Editing a minibinder against TsaE from Gemmatimonadota

The surface this binder covers is a helical stretch of the target, together with the loops and strand beside it, where greasy and charged side chains lie close together. The target is TsaE, a tRNA threonylcarbamoyladenosine biosynthesis protein, and the 67-residue binder meets it with two helices. All the structures here are computed, and every effect on binding is an estimate that no experiment has checked.

Target sequence: MAADSLGYLLGRGAPRAPDRDSLEAWGRALGAVLPRPVVITLEGDLGAGKTTLVRAICVGIGVAAIEAVTSPTFSIIQQYDAPRGPVIHADLYRLRSDAELEMLGWDELVEGAPVLLVEWPDRAVNTLPRDTIHVVLGHDPENADRRLLRIHAPTMR

Starting binder: MLTRRERYQKGLRIFLRLYRRYKGRDPELVRRLFQIFQALFPDFPVDDNNPDLTEEEREELREILAQ

This is the structural model for those sequences.
Amino acid sequence: MAADSLGYLLGRGAPRAPDRDSLEAWGRALGAVLPRPVVITLEGDLGAGKTTLVRAICVGIGVAAIEAVTSPTFSIIQQYDAPRGPVIHADLYRLRSDAELEMLGWDELVEGAPVLLVEWPDRAVNTLPRDTIHVVLGHDPENADRRLLRIHAPTMR
Amino acid sequence: MLTRRERYQKGLRIFLRLYRRYKGRDPELVRRLFQIFQALFPDFPVDDNNPDLTEEEREELREILAQ
């Protein structure tokens, strides 16, 4: 049941060019059906909607203090309480080396987090599980109210 | 589950390990690593008398703080 819902949301149920309301609705639905453990990366330029989507996913997960879900660019890592275990939200934009990633205790964090949401994943992509869900957001050049949404999720079995 | 203090102590030991690895090779990286460590643990002042550290680790911290 939950695996069928996840597969639908990552495939046919994923909007191709959502407006903000559609992106947020999709994010909430996705958050409600995520397995544990799960890693999701969010790629996209500044203002492409990565943190908006993270917030929507956190609503679906059941994060209580949703107003605390903000971009962790300066803090690098934030943790949110949720009913089925913490959500770890990382923004790796400022990292310039593997040593800086090691300073985070990254390998242990990836191995132990029930839900890990990673903005700007470039430096860390080779450290992530093969079943990581990769979300890419872009601006729609034809419609400023929309985003282009692309998902790469490896075949699970 | 690690407490906030336990996470800090683990992070400090990771930083000191990286400091030892790079201090003679890449001073700019060492500065960036220290900035990241401070960003991760803003509520914990750096303390060269920390009783949870070995004397060698305390000496290394004194070197860092003297810069």

At the start, binder I14, F15, L18, I36 and F37 gather around target M103. Binder K10 pairs with target E108, binder R17 and R21 with target E102, and binder R32 with target E100. Edits always refer to the binder, and each step is compared with the parent sequence, meaning the best design up to that point.

In step 1, the L33F variant, set against the parent sequence, is predicted to be a much weaker binder. L33, on the second helix, rests against target A99 and E100, and with phenylalanine there the model finds no reliable placement. The likely reason is that a rigid ring is too bulky for this spot. Leucine stays.

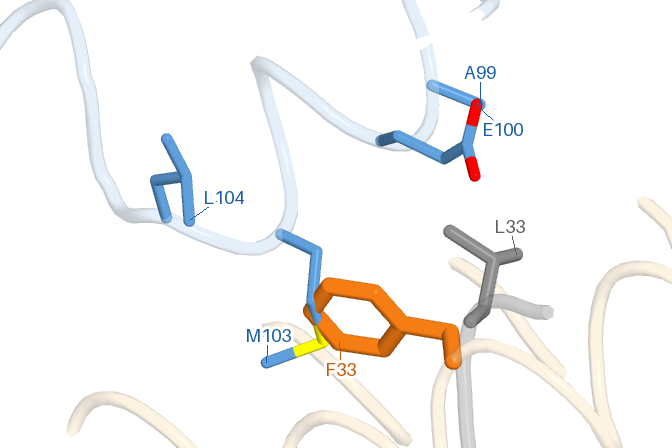
L33F overlaid on the parent's pose near target A99, E100, M103 and L104, with the old side chain gray, the new one orange and target residues blue. Dashes in these pictures mark polar contacts in a single prediction; the text follows the consensus of the predictions, so the two can differ.

Step 2 is M1F+I14R+L40M: predicted binding holds steady versus the parent sequence. F1 reaches target P86, where methionine had no stable contact. R14, on the first helix, still lies against target M103 and adds G105 and a salt bridge to E108. M40 keeps target L104 but gives up I77. Gains and losses may cancel, and the parent is unchanged.

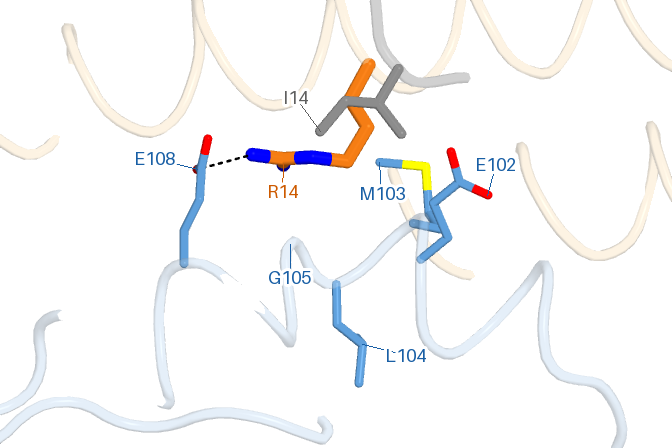
I14R beside target E102, M103, L104, G105 and E108.

In step 3, the binder with R7M+A39E+D52F is expected to bind less avidly than the parent sequence. A39, on the second helix, only grazes the target's F74 to I76 loop, while E39 forms a salt bridge with target R94. Positions 7 and 52 have no stable contact before or after, so the contacts don't explain the drop. The set is discarded.

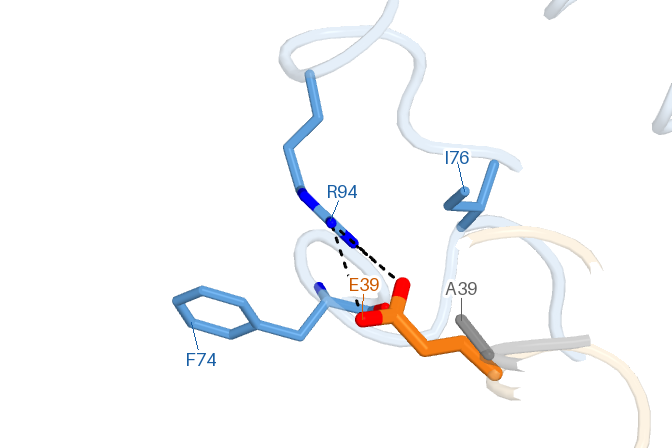
A39E with target F74, I76 and R94.

In step 4, the G11T+I14R+L40M+D52F variant is predicted to be a stronger binder than the parent sequence. R14 lies along target M103, L104 and G105 and pairs with E108, which binder K10 lets go. Arginine plausibly suits this spot because its long stem covers greasy surface while its tip reaches the acid. M40 keeps target L104 and trades I77 for S75 and I76. T11, like the glycine before it, only brushes target M103, though it may stiffen the first helix, and loop residue F52 makes no lasting contact.

I14R and L40M were also in the neutral step 2, so their partners seem to matter and no single edit gets the credit. All four are carried forward.

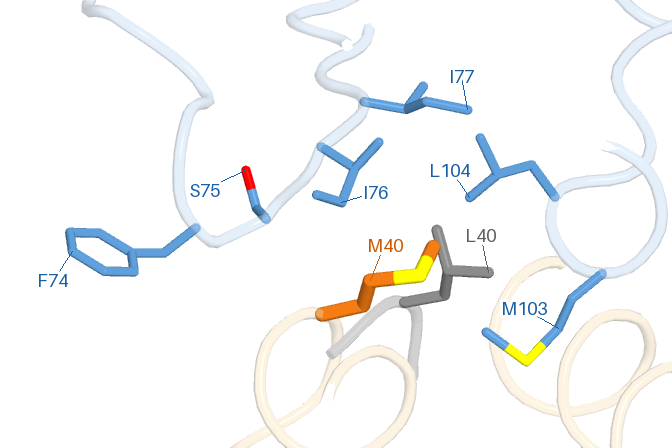
L40M among target F74, S75, I76, I77, M103 and L104.

Step 5 is A39E alone: predicted binding improves over the parent sequence. Alanine hardly reaches target R94, whereas glutamate makes a salt bridge to it, which is the likely source of the gain. The loss in step 3 therefore probably came from the accompanying edits or the different background. E39 joins the parent.

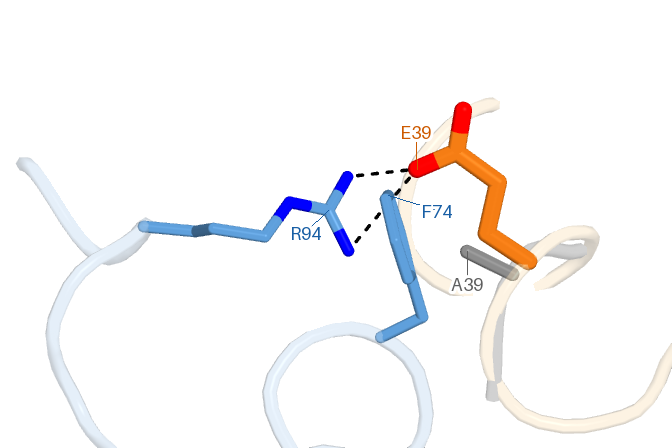
A39E next to target F74 and R94.

In step 6, the binder with L2M+R14Q+F15E+E39R is expected to bind far less avidly than the parent sequence. It has no dependable modelled complex, so I can only reason from the old contacts. R14Q removes the charge facing target E108, F15E puts an acid against greasy target M103, and E39R sets a positive charge opposite target R94. L2 bonds to target Q79 through its backbone, which methionine could also do. None is kept.

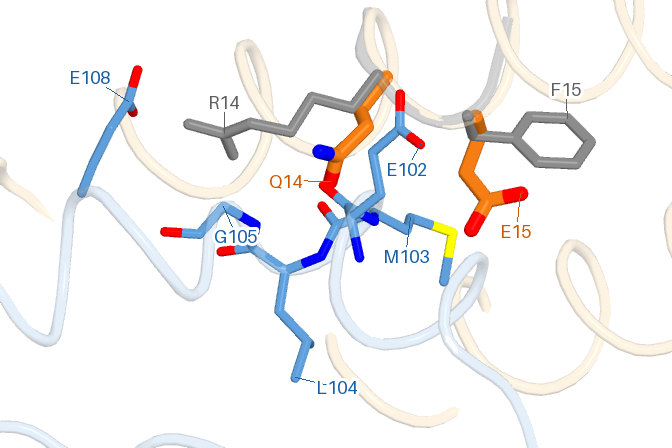
R14Q+F15E overlaid on the parent's pose, with target E102, M103, L104, G105 and E108.

In step 7, the T11P+F15R+F37H variant is predicted to be a much weaker binder than the parent sequence, and its placement is uncertain. Both phenylalanines press against target M103 in the parent, and polar replacements probably make a poor wall around a methionine. Proline may also kink the first helix. The parent stands.

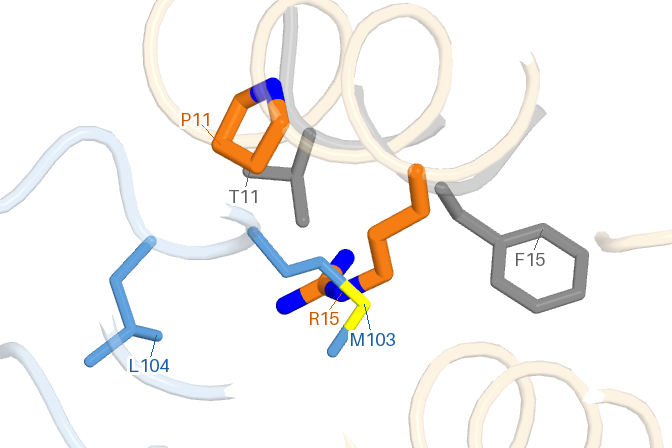
F15R and T11P overlaid on the parent's pose near target M103 and L104.

Step 8 is L2Q+R21E+F37Y+E39F: predicted binding deteriorates sharply versus the parent sequence. Y37 still touches target M103, but Q2 loses the backbone bond to target Q79, and E21 loses the salt bridge to target E102, which it would tend to repel. F39 leans on target R94 without pairing with its charge. The lost polar contacts are plausible causes, and the edits are dropped.

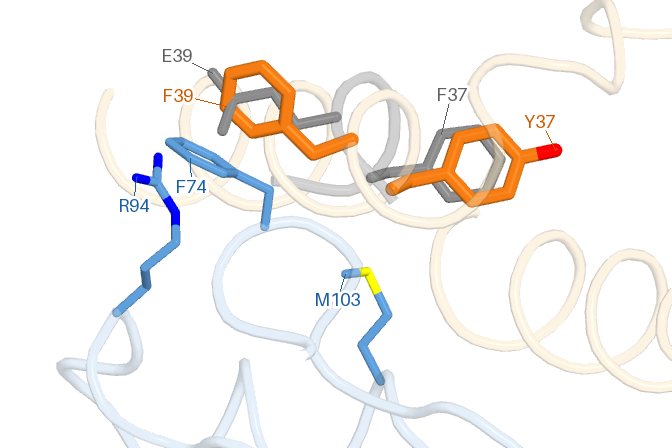
E39F and F37Y with target F74, R94 and M103.

In step 9, the binder with T11W+L18H+R32D+E39Q is expected to bind far less avidly than the parent sequence, with no convincing docked structure. L18 normally spans target A99, E102 and M103, where histidine may be too polar. R32D reverses the charge facing target E100, E39Q neutralizes the partner of target R94, and W11 may crowd target M103. Nothing carries over.

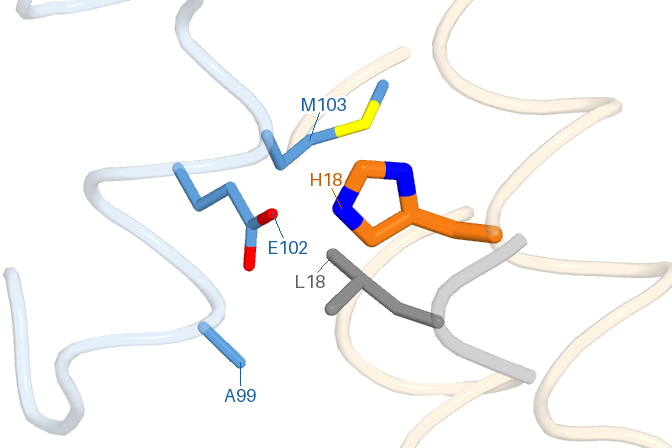
L18H beside target A99, E102 and M103.

In step 10, the F15L+R21S+R32F+E39D variant is predicted to be a weaker binder than the parent sequence. L15 stays against target M103, and D39 keeps the salt bridge to target R94 while touching F74. S21 no longer reaches target E102. F32 rests on target R96 and E100 but lacks arginine's salt bridge to E100 and hydrogen bond to the R94 backbone. Retained packing may soften the loss of those polar links, but the parent remains ahead.

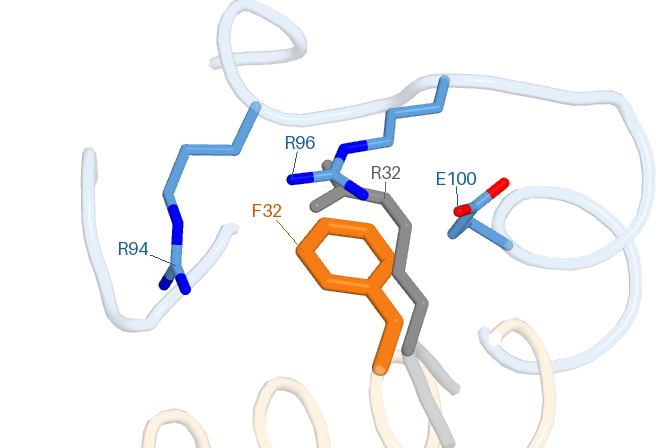
R32F with target R94, R96 and E100.

Step 11 is F15Y+R32D+L33M+F37Y: predicted binding falls steeply versus the parent sequence. Both tyrosines still meet target M103, though their hydroxyls may be costly in a greasy cluster. M33 keeps target A99 and E100 but loses the M103 contact that L33 has in this parent. D32 loses its hold on the target altogether, despite the positive target R96 nearby, perhaps because target E100 repels it. The set is dropped.

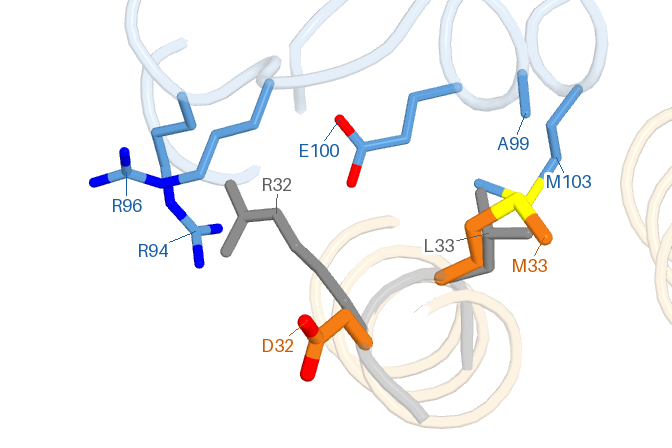
L33M and R32D near target R94, R96, A99, E100 and M103.

In step 12, the binder with T11M+L18K+I36L+E39F is expected to bind far less avidly than the parent sequence, and the model cannot settle where it sits. L18K brings a charge into the cluster around target M103, and E39F gives up the pairing with target R94. I36L reshapes a side chain lying against target E100 and M103, but its effect can't be separated from the rest. The parent is retained.

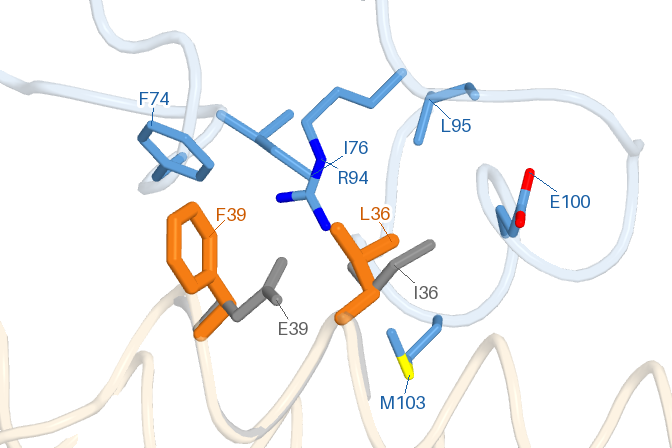
I36L and E39F overlaid on the parent's pose, with target F74, I76, R94, L95, E100 and M103.

In step 13, the R7N+R14W+E39D variant is predicted to be a much weaker binder than the parent sequence. In this parent, R7 on the first helix lies against target I77 and hydrogen bonds to Q79, while the shorter N7 only skims Q79. W14 covers target E102, M103 and G105 but loses L104 and the salt bridge to E108, which binder K10 takes back. D39 still pairs with target R94, so I suspect the arginine losses. These edits go no further.

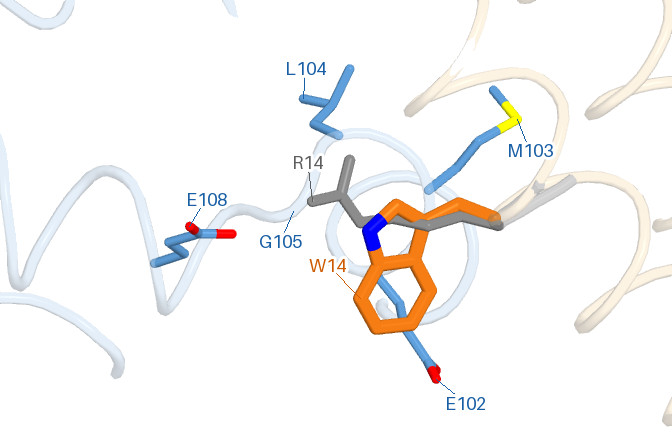
R14W against target E102, M103, L104, G105 and E108.

Step 14 is M1F+D43E+N50D: predicted binding improves over the parent sequence. M1 now touches target Q79, D81 and P86, and F1 keeps Q79 and P86 while exchanging D81 for I88. An aromatic ring plausibly fits that proline and isoleucine patch well. Loop positions 43 and 50 stay clear of the target, but could contribute indirectly. All three edits enter the parent.

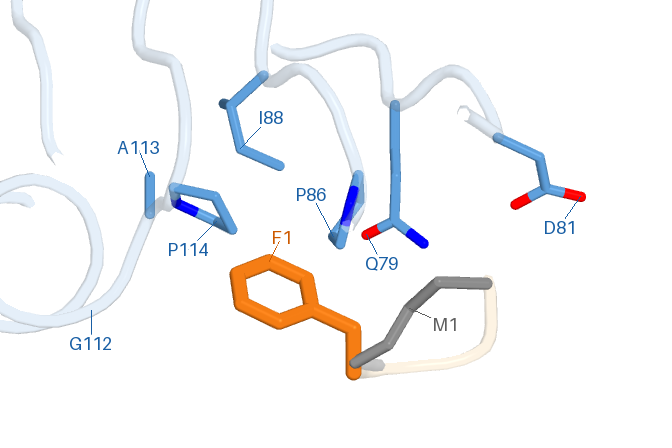
M1F near target Q79, D81, P86 and I88.

In step 15, the binder with R7K+R21N+R32K+E39F is expected to bind far less avidly than the parent sequence, and no trustworthy arrangement emerges. N21 and F39 remove the charges that pair with target E102 and R94. The lysines keep their charge, but may not reproduce arginine's hydrogen bonds to target Q79 and the R94 backbone. The parent stays.

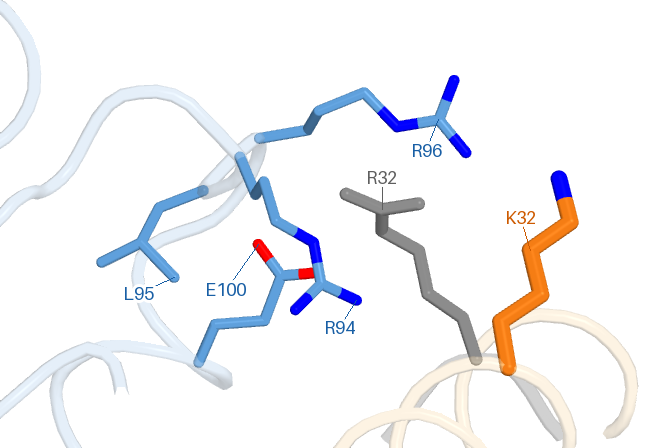
R32K overlaid on the parent's pose, with target R94, L95, R96 and E100.

In step 16, the R7L+Y22N+L33F+F37I variant is predicted to be a much weaker binder than the parent sequence, again without a clear binding mode. L33F was damaging on its own in step 1 and may be enough here. In addition, L7 cannot make the side-chain bond to target Q79, and F37I removes a ring from target M103. Y22 was only glancing off target A99. None is adopted.

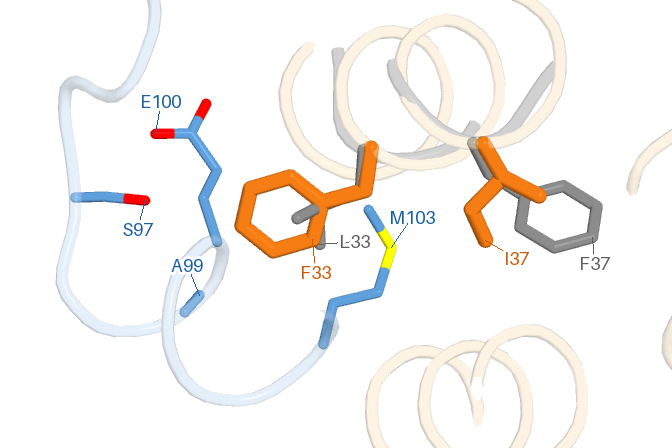
L33F and F37I overlaid on the parent's pose near target S97, A99, E100 and M103.

Step 17 is R7N+R14E+R21Q+E39D: predicted binding deteriorates greatly versus the parent sequence, and the complex is poorly defined. E14 would face target E108 with a like charge, Q21 cannot form the salt bridge to target E102, and N7 is probably short of target I77. Stripping positive charge from the first helix likely suits this acidic stretch badly. The parent holds.

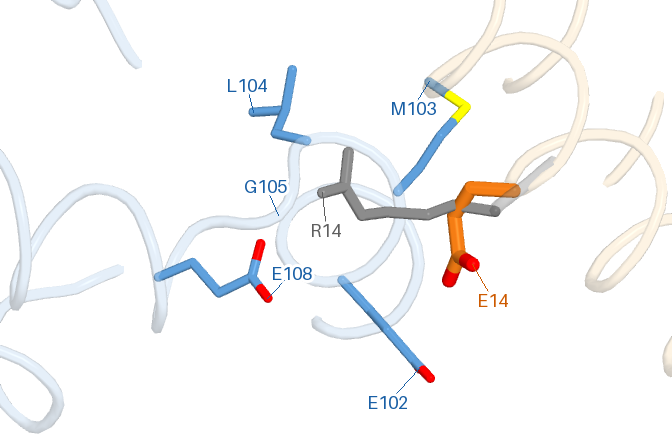
R14E overlaid on the parent's pose beside target E102, M103, L104, G105 and E108.

In step 18, the binder with R4K+R21V+R32K+E39P is expected to bind far less avidly than the parent sequence, and the model cannot place it with confidence. R4 has only a marginal contact with target I77 to lose. V21 and P39 remove the partners of target E102 and R94, proline may distort the second helix, and K32 may miss the bond to the R94 backbone. The set is discarded.

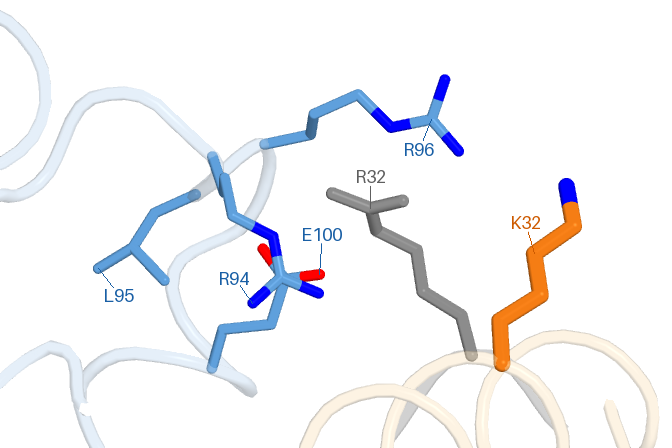
R32K overlaid on the parent's pose near target R94, L95, R96 and E100.

The best design overall comes from step 14 and carries M1F+G11T+I14R+A39E+L40M+D43E+N50D+D52F. It is predicted to bind far better than the starting binder, with a confidently modelled interface.

Final binder: FLTRRERYQKTLRRFLRLYRRYKGRDPELVRRLFQIFQEMFPEFPVDDNDPFLTEEEREELREILAQ

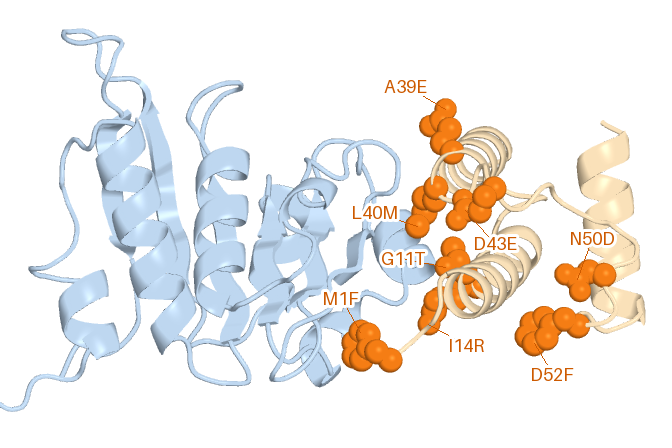
The whole final complex, with the target pale blue, the binder pale orange and side chains that differ from the start as orange spheres.

On this target, the predictions favor a snug, mostly hydrophobic enclosure of M103, supplied by binder T11, F15, L18, L33, I36, F37 and the stem of R14. Binder L29 covers target A99, and M40 covers target I76 and L104. Around that core they favor matched charges, with arginines at binder 14, 21 and 32 facing target E108, E102 and E100, and glutamate at binder 39 facing target R94. At the edge they favor binder R7 for target I77 and Q79, and a ring at binder 1 for target P86 and I88.

They disfavor extra bulk at binder 33, polar or charged replacements for the greasy residues around target M103, proline within the helices, and removing or reversing the paired charges. Only A39E and L33F were tried alone, so those lessons are the firmest, and the rest are inferred from edits made in groups.